# Fitting a minibinder to pyridoxamine 5'-phosphate oxidase

A protein surface that mixes hydrocarbon with charge poses a dilemma: covering its oily groups releases water, but covering its charges can strip them of solvation. A 75-residue minibinder faces such a site on pyridoxamine 5'-phosphate oxidase from an Acidobacteriota bacterium.

Target sequence: MEQQEQHAEQRAERAQPVLQLLQNERHGVLSTLSDKLDGWPYGSLMPFALTPQGEPLVLLSTLAEHTQNVLNDPRVSLFVHDEAGTRENPQAAARATLICLAEALAGKESVAAGERYLERFPQSARLFQMGDFKLFKLKVERIRYIGGFGDMYWVSRNDFAAAGAQ

Starting binder: GEEREREQRERRERFIALLRRFAEAVKAAGSPKGREEFVEFLNFLRMILPDMFDDETARRIAEIFAEYFPEDYAQ

All structures and binding outcomes here are predictions, with no experimental measurements behind them.

The binder's first helix lies along target L63, R126, M130, D132 and F133. Its second helix and the following loop reach a surface that includes target L45, P47, F121 and L127. Changes always refer to the binder, and each variant is compared with the incumbent, the best design so far.

## E7D, F41L and M47I

Together these changes are predicted to improve binding. In helix 2, L41 inherits phenylalanine's contact with target L127, and I47 meets target L45 and P47 as methionine did. Position 7 has no steady partner. Binder F22 and L45 now also reach target L127, perhaps because leucine leaves more room, though no change is tested alone here. All three carry forward.

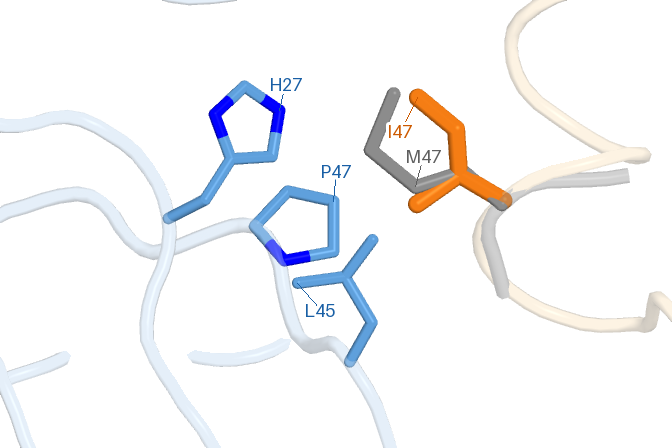
M47I beside target H27, L45 and P47, with the old side chain gray, the new one orange and target residues blue. Dashes in these pictures mark polar contacts in a single prediction; the text goes by what most predictions agree on, which may be fewer bonds.

## R14M, V26N and L45E

Predicted affinity falls sharply, and no reliable binding arrangement emerges. In the incumbent, R14 rests on target L63, V26 on target R126, and binder L45 on target L127 and F133. A carboxylate between those last two nonpolar residues is a plausible culprit, although the other changes may contribute.

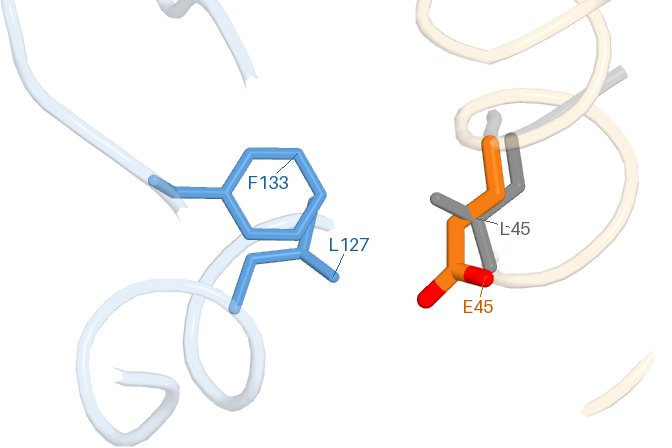
L45E with target L127 and F133.

## R9A

This variant ranks level with the incumbent. Neither arginine nor alanine at this helix 1 position keeps contact with the target, which fits the indifference. R9 stays.

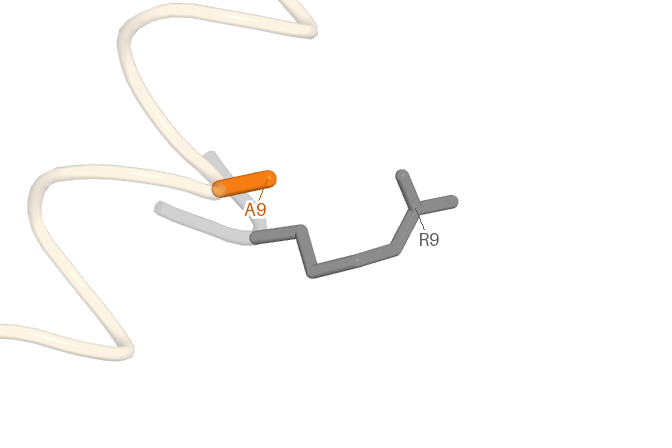
R9A, with no target residue close enough to draw.

## R14K, I48K and L49Q

The combination is predicted to destabilize the complex severely, leaving its geometry uncertain. Lysine preserves the charge at position 14, beside target L63. The other changes put polar groups where I48 covers target P47 and F133 and loop residue L49 covers target S61, L63 and A64. Shielding those groups from water probably costs more than they return.

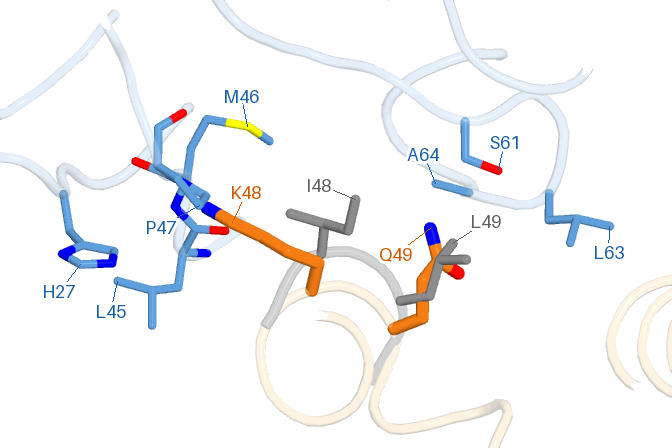
L49Q and I48K laid onto the earlier design's pose, near target P47, S61, L63 and A64.

## R11L, E40Y and F44W

This variant ranks far lower and has no dependable docking geometry. It removes the charge of R11, near target K36, and enlarges E40, which only grazes target Q123. F44 nestles among target P47, Y117, F121, Q123, S124 and L127, so tryptophan may be too bulky there, but its effect is not isolated.

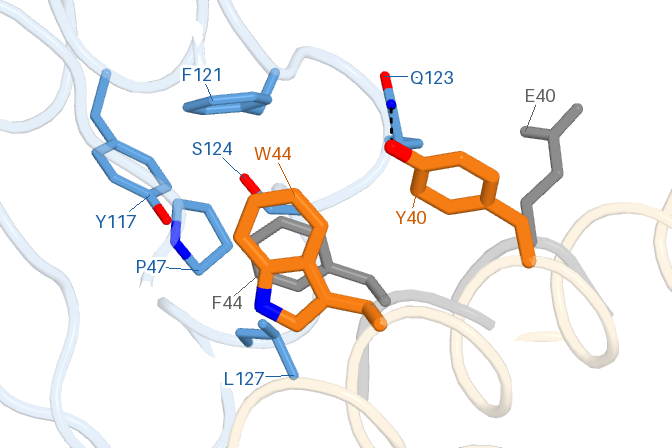
F44W and E40Y with target P47, Y117, F121, Q123, S124 and L127.

## F15L, E40D and I47K

These changes are predicted to impair binding greatly. L15 still touches target L63, and D40 remains peripheral. K47 gains a hydrogen bond to target H27 and keeps P47, but leaves target L45. Binder L49 also loses target S61, while binder D51 approaches the like-charged target E65. The new hydrogen bond apparently cannot offset the combined disruption.

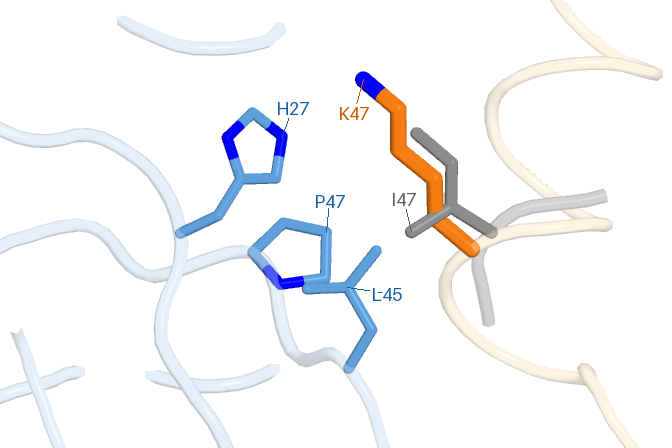
I47K with target H27, L45 and P47.

## R21E

Reversing this helix 1 charge is predicted to stabilize the complex. Glutamate keeps arginine's contact with target M130 but gives up its salt bridge to target D132. Elsewhere, binder R11 settles against target L63 and binder L49 reaches target F133. That added packing may outweigh the lost ion pair, though why it appears is unclear. E21 joins the incumbent.

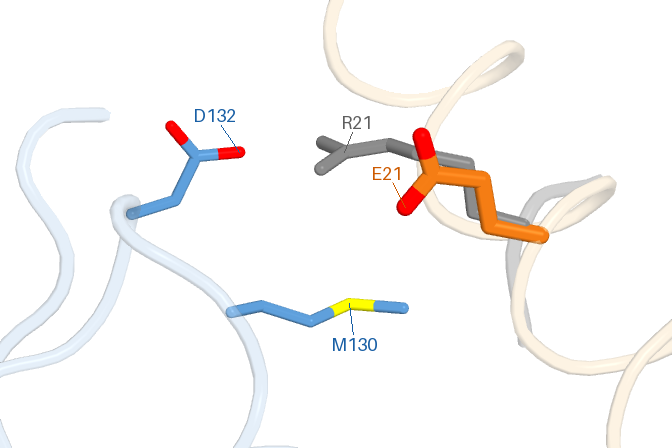
R21E with target M130 and D132.

## F15L, E21W and L41Q

Predicted affinity falls. W21 extends beyond target M130 to R126 and Q129, but L15 only brushes target L63, and Q41 abandons target L127 for glancing contacts with Q123 and R126. Binder L49 loses target S61 and F133. Extra coverage at the rim seems a poor exchange for the established packing.

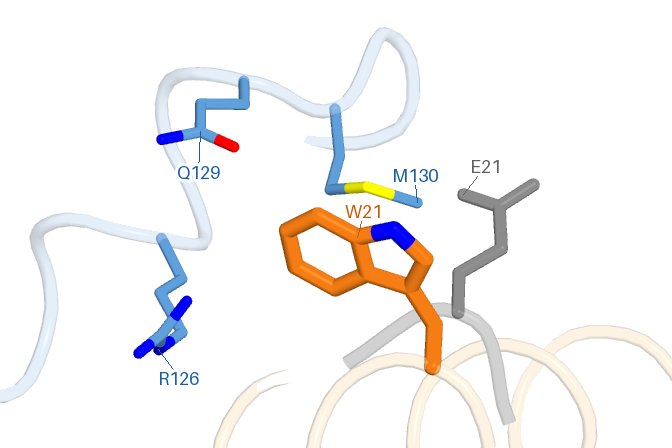
E21W with target R126, Q129 and M130.

## A29E, R35Y and T57A

This variant ranks higher and becomes the incumbent. In helix 1, A29 scarcely reaches target R126, whereas the longer, negative E29 forms a salt bridge with it. Positions 35 and 57 lack steady target contacts before and after. The ion pair is the most visible explanation, but effects within the binder cannot be excluded.

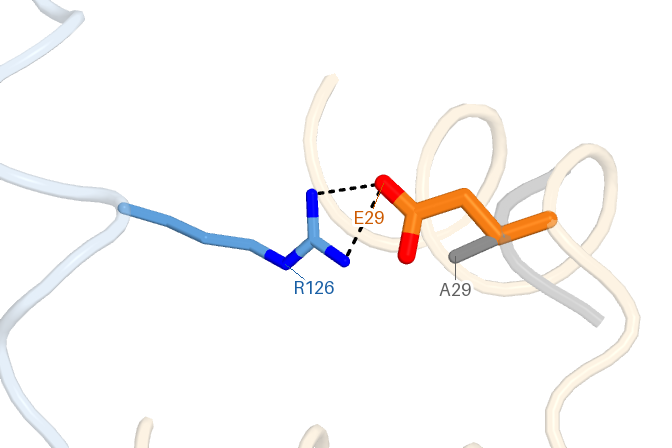
A29E with target R126.

## R14Q, L18M and I48Q

A large loss of binding is predicted. Q14 stays on target L63 but loses the salt bridge that R14 now makes to target D132. M18 keeps target M130 and trades D132 for F133. Q48 leaves target P47 and F133 for M46 and H66, hydrogen-bonding to the backbone of target L59 and S61. With binder L49 also leaving target F133, these polar bonds seem insufficient compensation.

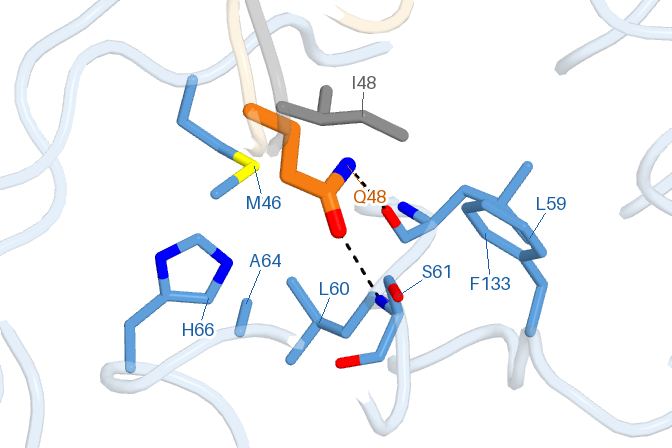
I48Q with target M46, L59, S61, H66 and F133.

## L49K

This single change is predicted to destabilize the complex strongly, and no credible bound structure is found. Leucine spans target S61, L63, A64 and F133. Lysine is also long, but its charged tip needs water or a partner, which this largely nonpolar niche probably denies it.

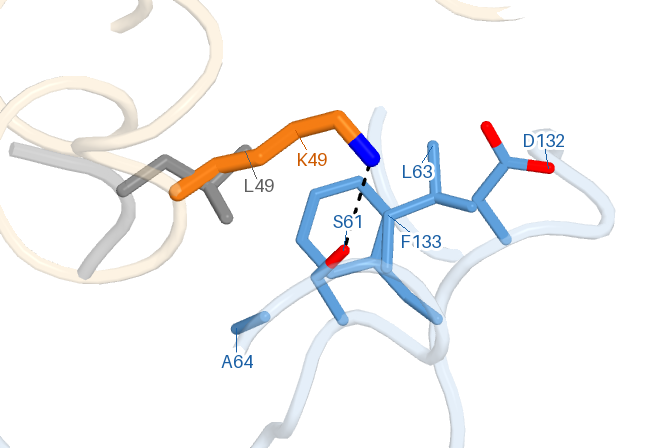
L49K with target S61, L63, A64, D132 and F133.

## V26I

Predicted affinity rises, and I26 is retained. Both residues lie against target R126 from helix 1. Arginine offers a hydrocarbon stem as well as a charge, and isoleucine's extra carbon may cover that stem better.

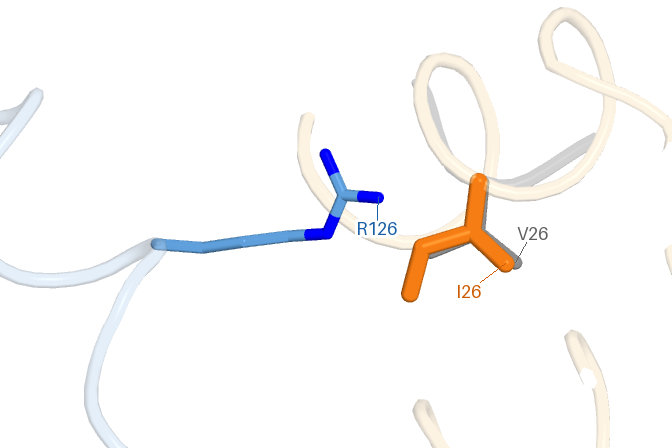
V26I with target R126.

## I47V

Predicted binding is essentially unchanged. Valine still meets target L45 and P47, so isoleucine's extra carbon appears dispensable here. The incumbent keeps I47.

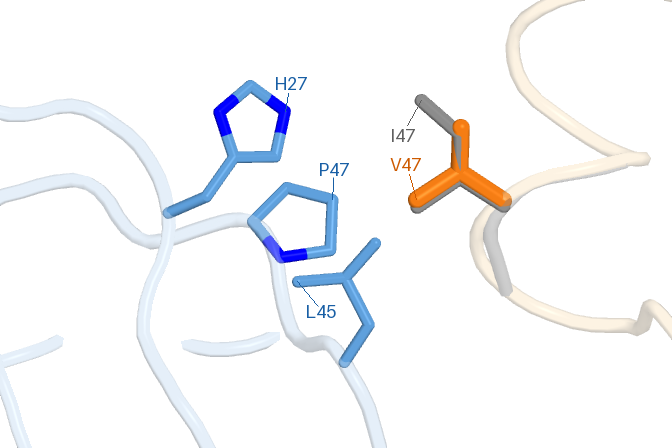
I47V with target H27, L45 and P47.

## R11E

This charge reversal is predicted to impair binding. Both side chains lean on target L63, so the contacts do not explain the loss. Glutamate might seem a better neighbor for target K36, but it makes no salt bridge there.

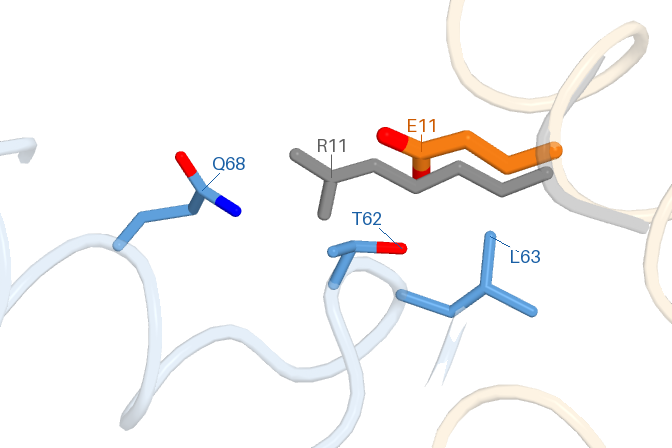
R11E with target T62, L63 and Q68.

## L41F

Restoring phenylalanine makes the variant rank far lower. The ring still touches target L127, and binder D51 gains a hydrogen bond to target Y42. However, binder L18 loses target D132 and binder I26 loses target R126, suggesting that the bulkier residue shifts helix 1. This supports a role for F41L in the first variant, although the surrounding sequence now differs.

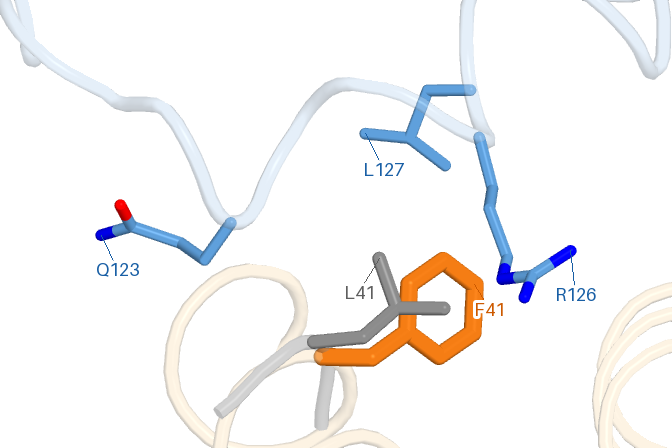
L41F with target Q123, R126 and L127.

## E21D, I47K and D51R

Predicted affinity drops steeply, and the binder's placement becomes unreliable. In the incumbent, E21 and D51 only skim target M130 and Y42, respectively, whereas I47 sits against target L45 and P47. Charging that nonpolar contact is again suspect, though lysine is never tested alone there.

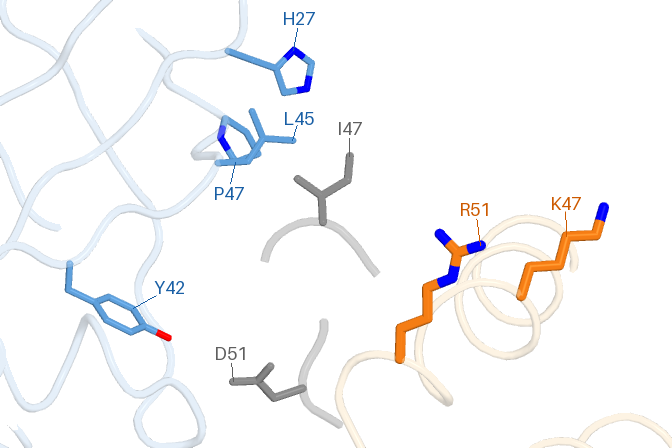
I47K and D51R laid onto the earlier design's pose, near target H27, Y42, L45 and P47.

## I47M

Returning to methionine leaves the ranking about the same, and I47 stays. The flexible chain keeps target L45 and P47 and adds H27 without evident benefit. M47I therefore probably contributed little to the first variant.

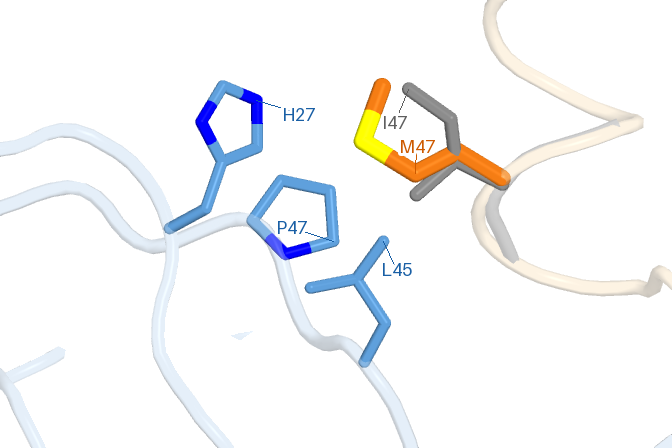
I47M with target H27, L45 and P47.

## R11F, E40A and L41T

These changes are predicted to destabilize the complex. F11 preserves contact with target L63, and A40 remains marginal beside target Q123. The short, polar T41 only grazes target Q123, R126 and L127. Loss of leucine's packing is a likely contributor, although R11 is replaced too.

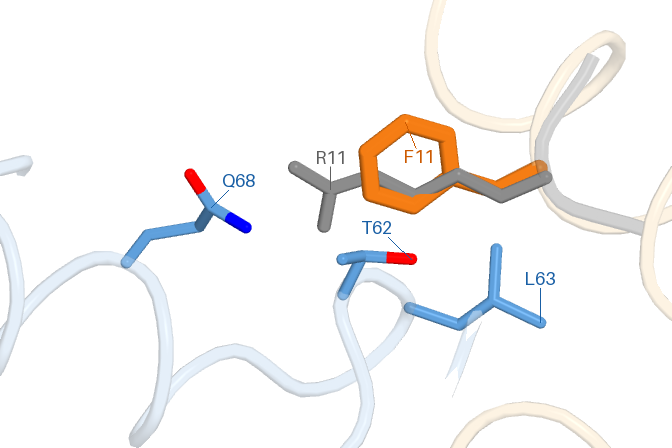
R11F with target T62, L63 and Q68.

## The resulting design

The best design carries E7D, R21E, V26I, A29E, R35Y, F41L, M47I and T57A. It ranks far higher than the starting binder, and its interface is predicted with confidence.

Final binder: GEERERDQRERRERFIALLREFAEAIKAEGSPKGYEEFVELLNFLRIILPDMFDDEAARRIAEIFAEYFPEDYAQ

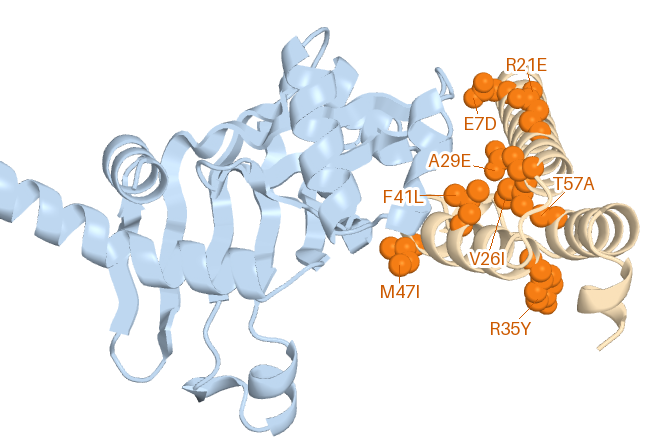
The final complex, with the target pale blue, the binder pale orange and side chains that differ from the start as orange spheres.

## What the target asks of a binder

The predictions favor a nonpolar core formed by binder L41, F44, L45, I47, I48 and L49, covering target P47, L63, F121, L127 and F133. Position 41 prefers leucine to phenylalanine, and variants with polar residues there rank lower. Position 47 accepts isoleucine, valine or methionine, while position 49 is favored as leucine over lysine. Evidence for keeping F44, L45 and I48 comes from their contacts and from combined changes, so it is less direct.

Along helix 1, the favored design places R11, R14 and F15 against target L63, with L18 and F22 on target M130. Arginine outranks glutamate at position 11, and the reverse holds at 21. Target R126 is met by packing from binder F22 and I26 and by salt bridges from binder E29 and E37, while binder R14 pairs with target D132.

The predictions argue against putting charged or polar groups into the core, crowding it with larger rings, or trading its packing for a new hydrogen bond.